Nanobody substitutions against aminoglycoside N(6')-acetyltransferase type 1

The binder, a nanobody, covers a patch of aminoglycoside N(6')-acetyltransferase type 1 made up of a strand and its adjoining turn, a glycine-rich loop, and the helices on either side of that loop. Residues are numbered sequentially along each chain, not by an antibody scheme.

Target sequence: MRPARDHELGQVASLRWHWVHDQPYGGANLPNHDDYVTAAAAWARTHGDSHVAFVARSSGSAIGMAWLALLERVPAPDRMQRLNGDLQSCYVLREFRGRGVGSRLVAAVLQEARRRGCEHVTVHASPLSVPMYERAGFEHNPELLWSVTDGP

Starting nanobody: QVQLVESVGGLVQPGDSLRLSCAASGPTFDDYAFAWFRQVPGKEREFVSHIDSNGYTNYADSVEGRFTISRDSAKRTVYLQMNTLAPEDTAAYYCAAFKDDGELGLLPEDYDSWGQGTLVTVSS

A model of the two together, with the target as the first chain:
């Protein structure tokens, strides 16, 4: 389990496309697979300094992915370079679930965040995924707040 | 060409612990990924745990939090520590290996080398 290489970014994008289309509302009026994969892989290649993709592979196929987003923090008097991580999107194909792939992807994200000097890593978890993140060492922090901002 | 030999299993009570070991002989232990699978008669081999050549691990949901896979390069041995055993854990346990290529070994067909298996029985 490691950061995805440039040639794997298309497979990472394909996993996200399939995740969307596995939803109850999937498929209707969404971009076709190849157009999305092309655009998303191109985006990822130009965002390597801010977003690191991870891929899990089995039997020659990409079967899961996760993302680490990196955010610079305002300098403190004792530390001018500060970095935070946000775990975005952790997805495993249904047929490979229940075998610890998600937990291993999370561990890889956290290891990379440590290597890069992240002070903390945050995640916006679904209720069903919370126990996995807790086992990986995520804690509930009541001082972390969020506010909805309406789009158009 | 790794040859694998599992330790003797055992008969234990629910809630007990048991540690299995798998001695790996052959060149380049450090280049291999290892796994434990288990099999109940009449069923397919079920994935239990995997450890890659860098020491990263993954577990089946049914054993997560109770079982721990580890490896010892100096002893060329892989371990499965099984805690809080339940009757559902009764099976033949198999050690398996393949030369690590960055893939997860989630399926039996991903593995080149297999031990002969060892029986673990948890009384009901």
């Amino acid at each position: 389990m490691r950061p995805a290489r440039d040639h794997e970014l298309g497979q990472v994008a394909s996993l996200r496309w399939h995740w969307v289309h596995d939803q109850p509302y999937g498929g209707a009026n969404l971009p076709n697979h190849d157009d999305y994969v092309t655009a998303a892989a191109a985006w990822a290649r130009t965002h390597g300094d801010s977003h690191v993709a991870f891929v899990a592979r089995s039997s020659g196929s990409a079967i899961g992915m996760a993302w680490l987003a990196l955010l610079e923090r305002v300098p403190a008097p004792d530390r001018m370079q500060r970095l935070n991580g946000d775990l975005q999107s952790c997805y495993v194909l249904r047929e490979f679930r229940g075998r610890g792939v998600g937990s291993r992807l999370v561990a890889a994200v956290l290891q990379e965040a440590r290597r890069r000097g992240c002070e903390h890593v945050t995640v916006h978890a679904s209720p069903l995924s919370v126990p996995m993140y807790e086992r990986a060492g995520f804690e509930h922090n009541p001082e972390l707040l969020w506010s909805v901002t309406d789009g158009p | 060409q790794v040859q694998l030999v599992e330790s003797v299993g055992g008969l234990v009570q629910p809630g007990d612990s048991l540690r299995l070991s798998c001695a790996a002989s052959g060149p380049t232990f450090d280049d291999y990924a290892f796994a434990w699978f288990r099999q109940v008669p009449g069923k397919e081999r079920e994935f239990v745990s995997h450890i890659d050549s860098n020491g990263y691990t993954n577990y089946a949901d049914s054993v997560e939090g109770r079982f721990t896979i580890s490896r010892d390069s100096a002893k060329r041995t892989v371990y499965l520590q099984m805690n809080t055993l339940a009757p559902e854990d009764t099976a033949a346990y198999y050690c398996a290996a393949f030369k690590d290529d960055g893939e997860l070994g989630l399926l039996p067909e991903d593995y080149d080398s297999w031990g002969q298996g060892t029986l673990v029985t948890v009384s009901s």

All structures, and all gains, losses or ties in binding, are computed rather than measured. Each step modifies the incumbent, the best design so far.

The first step changes Y to L at position 59 in CDR2 and, in CDR3, L to D at position 104 and D to G at position 110. The combination is computed to be strongly unfavorable, with no reliable binding pose. In the starting design, Y59 hydrogen bonds backbone to backbone with target G100, D110 hydrogen bonds to target S59, and L104 lies against target M1, V101 and R104. Putting a charge in that partly nonpolar spot may be costly, but the effects cannot be separated.

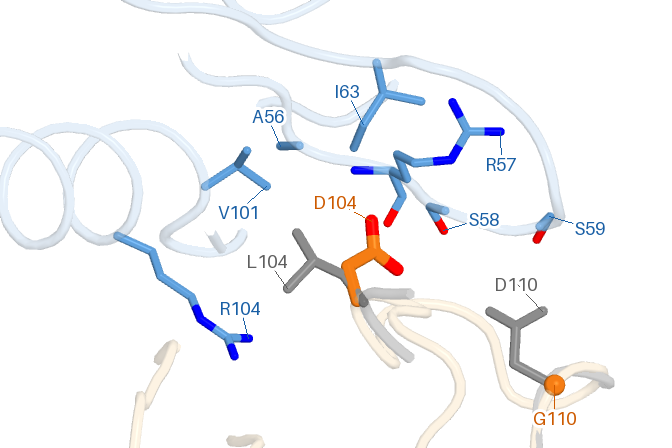
L to D at position 104 and D to G at position 110, overlaid on the earlier pose near target S59, V101 and R104, with old side chains gray, new ones orange and target residues blue. Dashes in these pictures mark polar contacts in a single prediction; the discussion ignores those that don't recur across predictions.

Step 2 changes E to S at position 103 in CDR3, and the result is expected to be a stronger binder. The glutamate forms a salt bridge with target R57 and hydrogen bonds to the backbone of target S58, S59 and G60, whereas serine only grazes this turn. Meanwhile binder L106 and D110 gain contact with target S58, D110 reaches the backbone of target S59, and binder Y56 stops packing against target Q111. The smaller residue may let the rest of CDR3 settle better. This design becomes the incumbent.

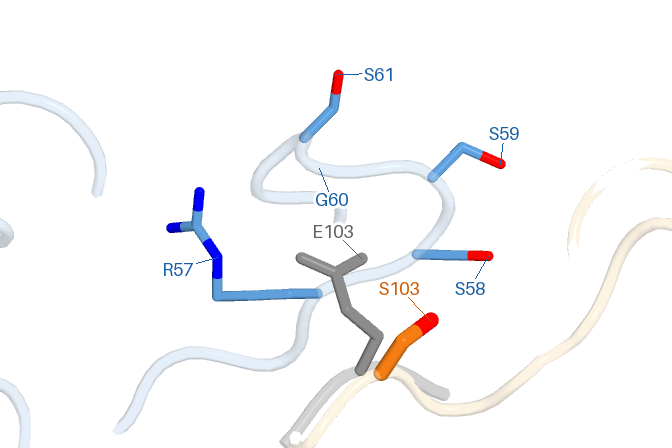
E to S at position 103, beside target R57, S58, S59 and G60.

Step 3 combines Y to D at position 56, T to D at position 57 and L to W at position 107. It is computed to be highly unfavorable. In the incumbent's CDR2, Y56 hydrogen bonds to target Q111 and T57 skims target R104, while L107 in CDR3 rests on target F96. The variant cannot be placed with confidence, so contacts do not explain the loss.

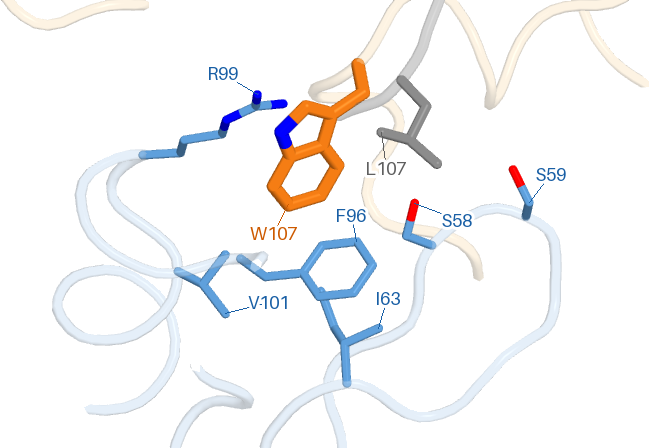
L to W at position 107, near target F96 and R99.

With G to S at position 105 and L to D at position 106, step 4 is expected to give a much weaker binder, whose pose is uncertain. Binder G105 hardly meets the target, but L106 packs against target S58, F96 and R99. Aspartate probably suits the aromatic F96 poorly, and losing glycine could also restrict CDR3.

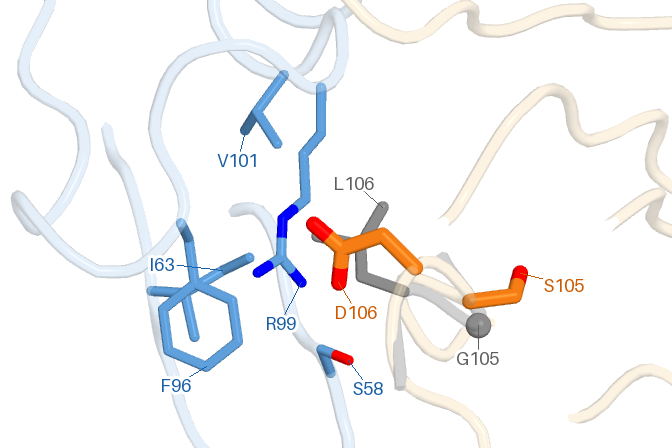
G to S at position 105 and L to D at position 106, overlaid on the earlier pose by target S58, F96 and R99.

Step 5 brings D to I at position 52, Y to F at position 56 and S to D at position 103. Together they are computed to be very unfavorable and yield no dependable pose. Isoleucine cannot keep the salt bridge from binder D52 to target R104, and phenylalanine lacks the hydroxyl that likely bonds to target Q111. Either loss could matter, as could the added charge at the lightly engaged position 103.

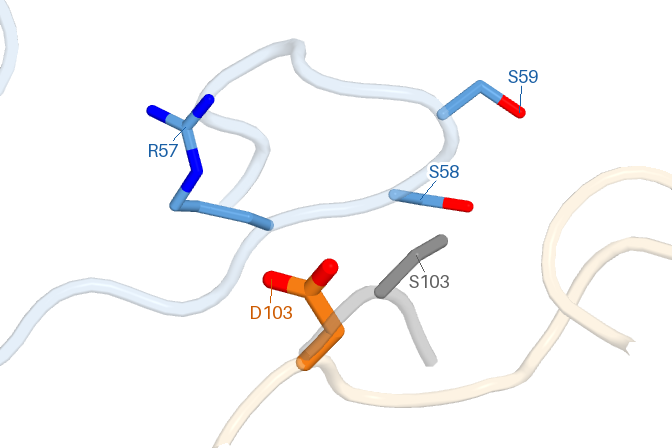
S to D at position 103, next to target R57, S58 and S59.

Step 6 combines H to E at position 50, T to D at position 57 and L to W at position 107. It is computed to be favorable, and all three substitutions are carried forward. Where the incumbent's H50 in CDR2 only brushes target R104, E50 forms a salt bridge. The broad ring of W107 covers target R99 as well as F96, while binder D57 stays peripheral. Elsewhere, binder S103 gains contact with target S58 and G60, L106 shifts toward target V101, and D110 loses the bonds gained in step 2. Step 3 shares the substitutions at 57 and 107, so the contrast comes from having E50, keeping Y56, or both.

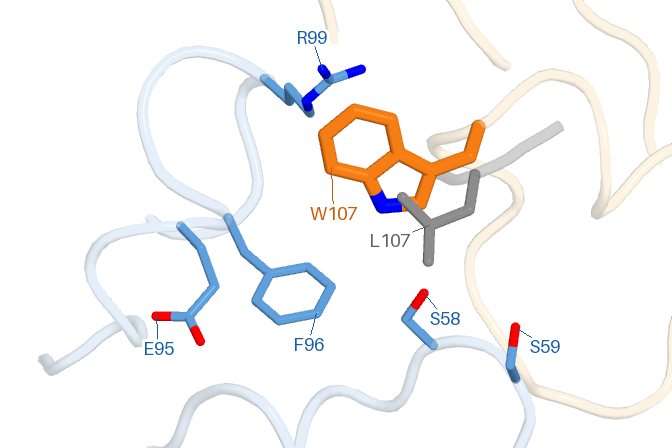
L to W at position 107, with target E95, F96 and R99.

In step 7, N to D at position 58 is computed to be strongly unfavorable, leaving no trustworthy pose. This CDR2 asparagine packs against target G100 and R104, and hydrogen bonds to R104 and the backbone of target R99. Aspartate has nearly the same shape, but its side chain cannot donate a hydrogen bond, which probably outweighs any attraction to the arginines.

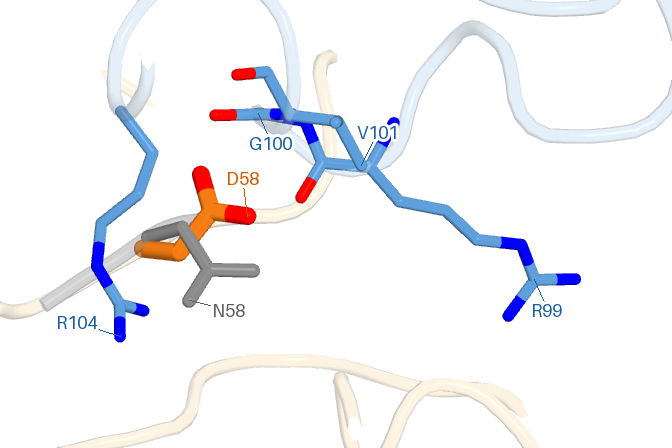
N to D at position 58, overlaid on the earlier pose among target R99, G100 and R104.

Step 8, S to P at position 103, produces what is expected to be a far weaker binder. The serine lies against target R57 and S58 and hydrogen bonds to the backbone of target G60. Proline has no hydrogen bond donor and constrains the backbone, so it may distort CDR3, though there is no reliable pose to confirm this.

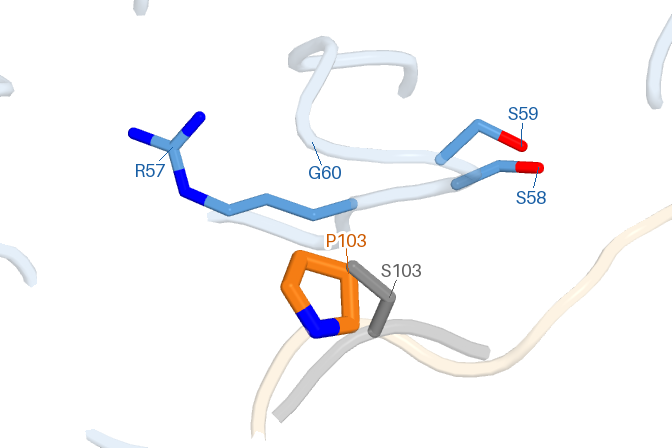
S to P at position 103, overlaid on the earlier pose beside target R57 through G60.

Step 9 restores two starting residues, through D to T at position 57 and S to E at position 103, and is computed to be unfavorable. Position 57 remains at the fringe of target R104. Binder E103 touches target R57 and bonds to the backbone of target S59 and G60, but without its original salt bridge. Binder D52 and Y56 also gain contact with target M1, so added contacts need not mean better predicted binding.

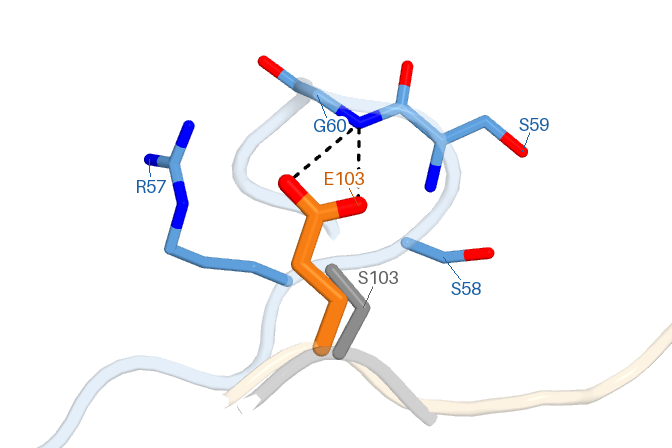
S to E at position 103, against target R57 through G60.

In step 10, W to D at position 107 is computed to be about neutral, and the incumbent keeps W107. Packing against target F96 and R99 gives way to a salt bridge with R99, while binder S103 loses contact with target S58 and G60. Charge pairing seems roughly to compensate for the ring.

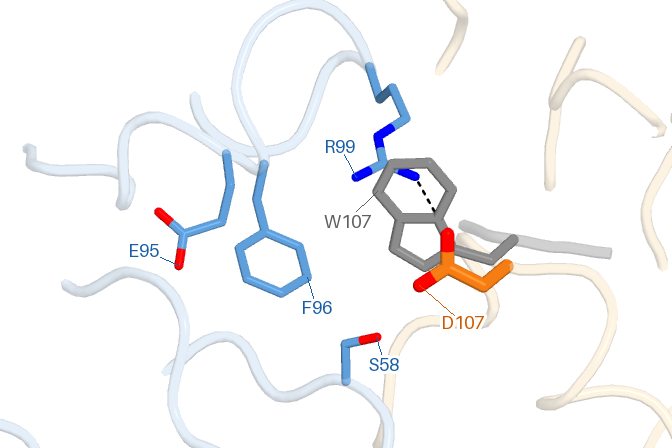
W to D at position 107, near target F96 and R99.

Step 11 changes D to E at position 110, and a weaker binder is expected. Aspartate hydrogen bonds to target S59, and the longer glutamate also reaches target S58 and the S59 backbone. Binder Y56, however, loses its packing against target R104. These contacts do not clearly account for the decline.

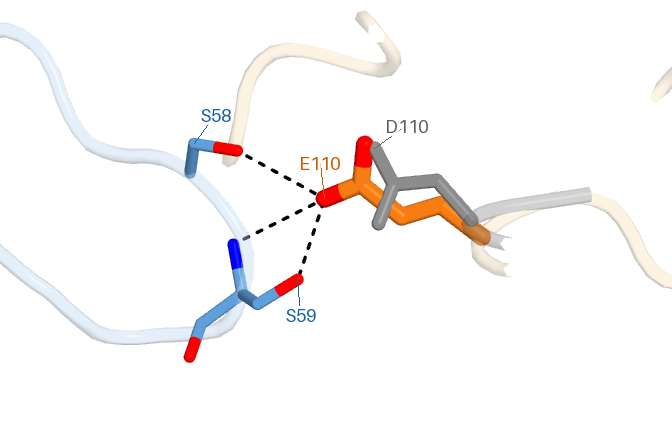
D to E at position 110, beside target S58 and S59.

Step 12 pairs Y to D at position 56 with S to T at position 103. The variant is expected to be a stronger binder and becomes the incumbent. Binder D56 gives up the tyrosine's contacts with target Q111 but stays against target R104, where negative charge plausibly helps even without a salt bridge. Binder T103 retains only the packing against target R57, and the backbone of binder L104 gains a hydrogen bond to target S58. Neither substitution can be credited alone, but D56 is evidently acceptable here despite step 3.

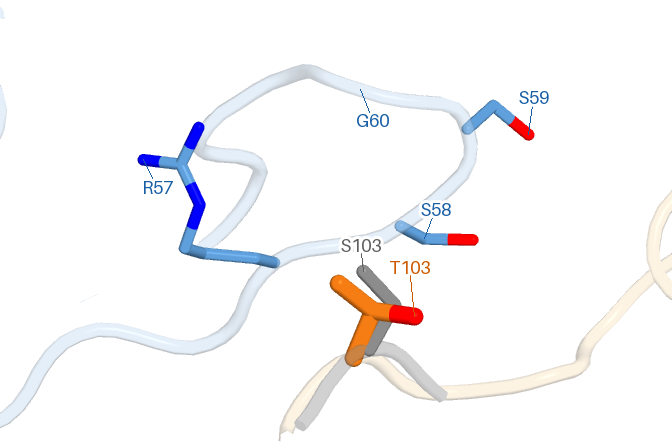
S to T at position 103, with target R57 through G60.

N to D at position 58 and W to L at position 107 make up step 13, which is computed to be very unfavorable. No pose is well supported. Leucine offers less surface to target F96 and R99, but step 7 suggests that losing binder N58 is enough to explain the result.

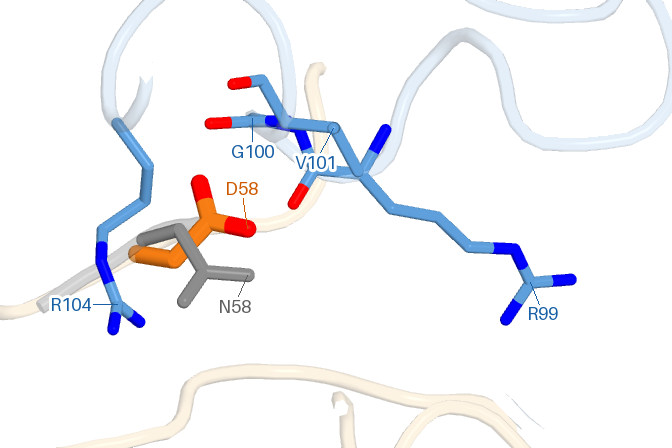
N to D at position 58, overlaid on the earlier pose near target R99, G100, V101 and R104.

Step 14 introduces D to E at position 56, D to Y at position 57 and L to Y at position 106. This is expected to be a much weaker binder, and its placement is unresolved. Binder L106 fits among target S58, R99 and V101, where tyrosine may be too bulky. The other substitutions alter the acidic group of residues facing target R104 and could contribute too.

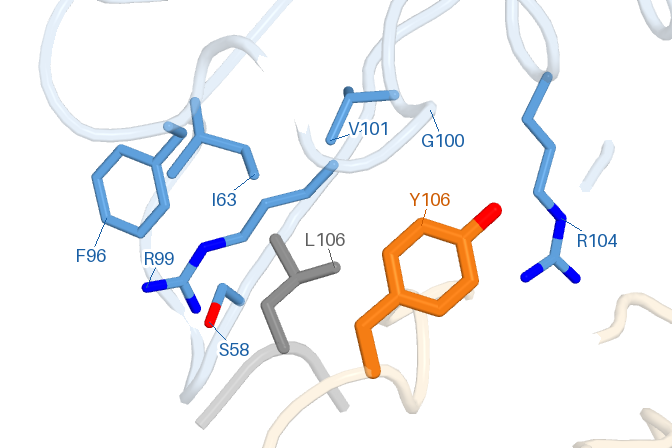
L to Y at position 106, among target S58, F96, R99 and V101.

Step 15, with D to T at position 57 and L to V at position 104, is computed to be strongly unfavorable and gives no convincing pose. Binder D57 makes little contact, but L104 packs against target M1 and V101 while its backbone bonds to target R57 and S58. The shorter, beta-branched valine might upset both roles, although its effect is not isolated.

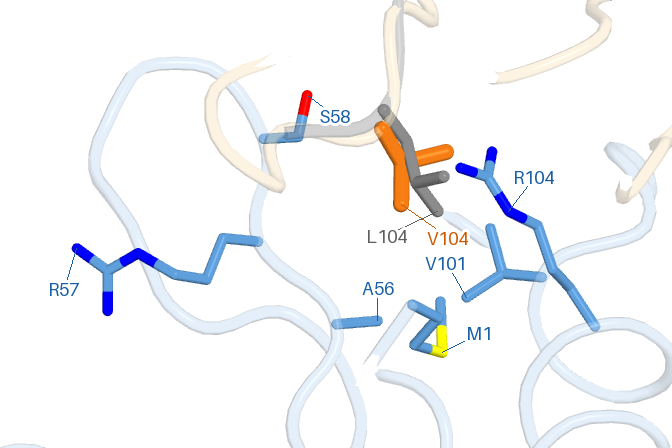
L to V at position 104, overlaid on the earlier pose by target M1, R57, S58 and V101.

Step 16 changes D to Y at position 56 and D to T at position 57, and the product is expected to be a far weaker binder. Y56 regains target Q111, T57 still only skims target R104, and binder D52 and L104 add packing against that arginine. Contacts alone do not explain the drop, which may reflect the removal of negative charge near target R104.

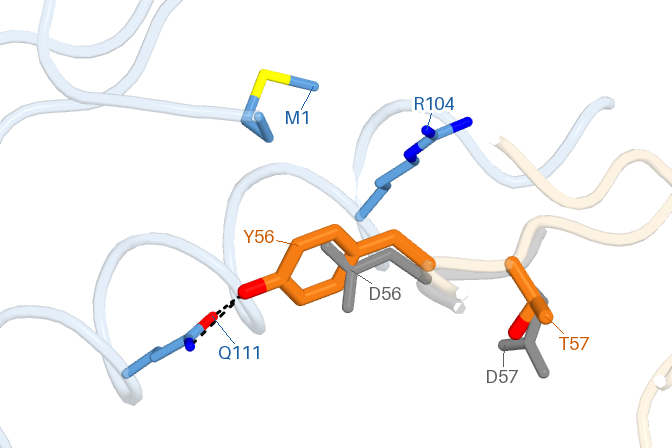
D to Y at position 56 and D to T at position 57, with target M1, R104 and Q111.

Step 17 combines N to D at position 58, L to V at position 104 and W to L at position 107. The set is computed to be highly unfavorable, without a reliable pose. It alters the binder's hydrogen bonding to the target R99 backbone and its packing surfaces for target M1, V101 and F96. As in step 13, the change at position 58 may suffice.

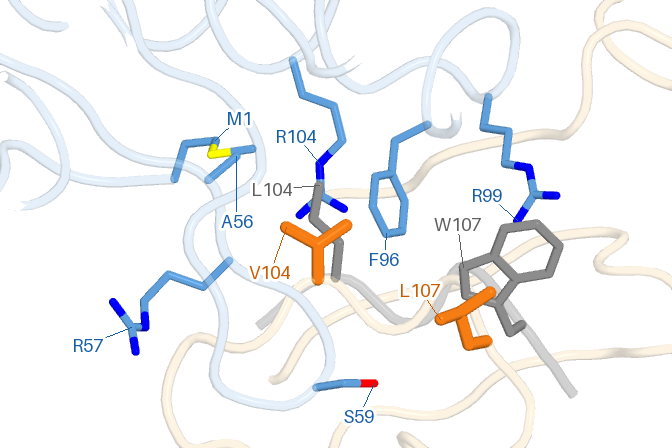
L to V at position 104 and W to L at position 107, overlaid on the earlier pose near target M1, F96 and R99.

The best design overall is the incumbent from step 12, expected to be a much stronger binder than the starting nanobody. It differs from the start in carrying E50, D56, D57, T103 and W107, and its interface is predicted with confidence.

Final nanobody: QVQLVESVGGLVQPGDSLRLSCAASGPTFDDYAFAWFRQVPGKEREFVSEIDSNGDDNYADSVEGRFTISRDSAKRTVYLQMNTLAPEDTAAYYCAAFKDDGTLGLWPEDYDSWGQGTLVTVSS

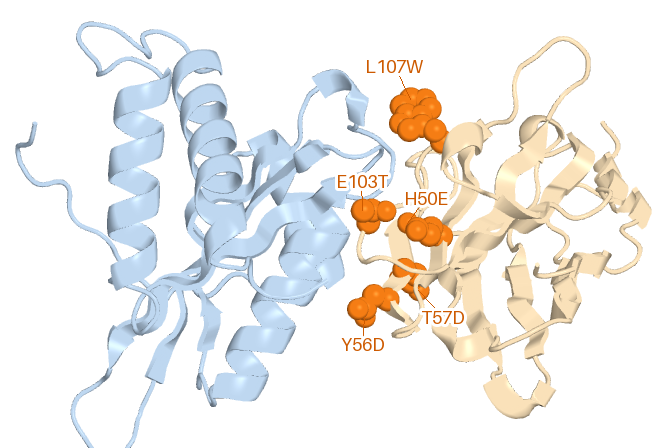
The whole final complex, with the target pale blue, the binder pale orange and side chains that differ from the start as orange spheres.

The predictions favor an acidic CDR2 around target R104, with binder E50 and D52 forming salt bridges and D56 and D57 nearby, but a neutral asparagine at position 58. In the final model, the backbones of binder Y59 and D61 hold target G100 and G98, while framework F47 rests on target R99 and framework E64 pairs with target R135.

In CDR3, the predictions favor leucines at 104 and 106 against the surface around target V101, though these were only ever changed alongside other residues. Position 103 suits a small serine or threonine, 107 accepts tryptophan or aspartate facing target R99, and 110 prefers aspartate to glutamate. The clearest things to avoid are aspartate at 58, proline at 103, and reverting the acids at 56 and 57 together.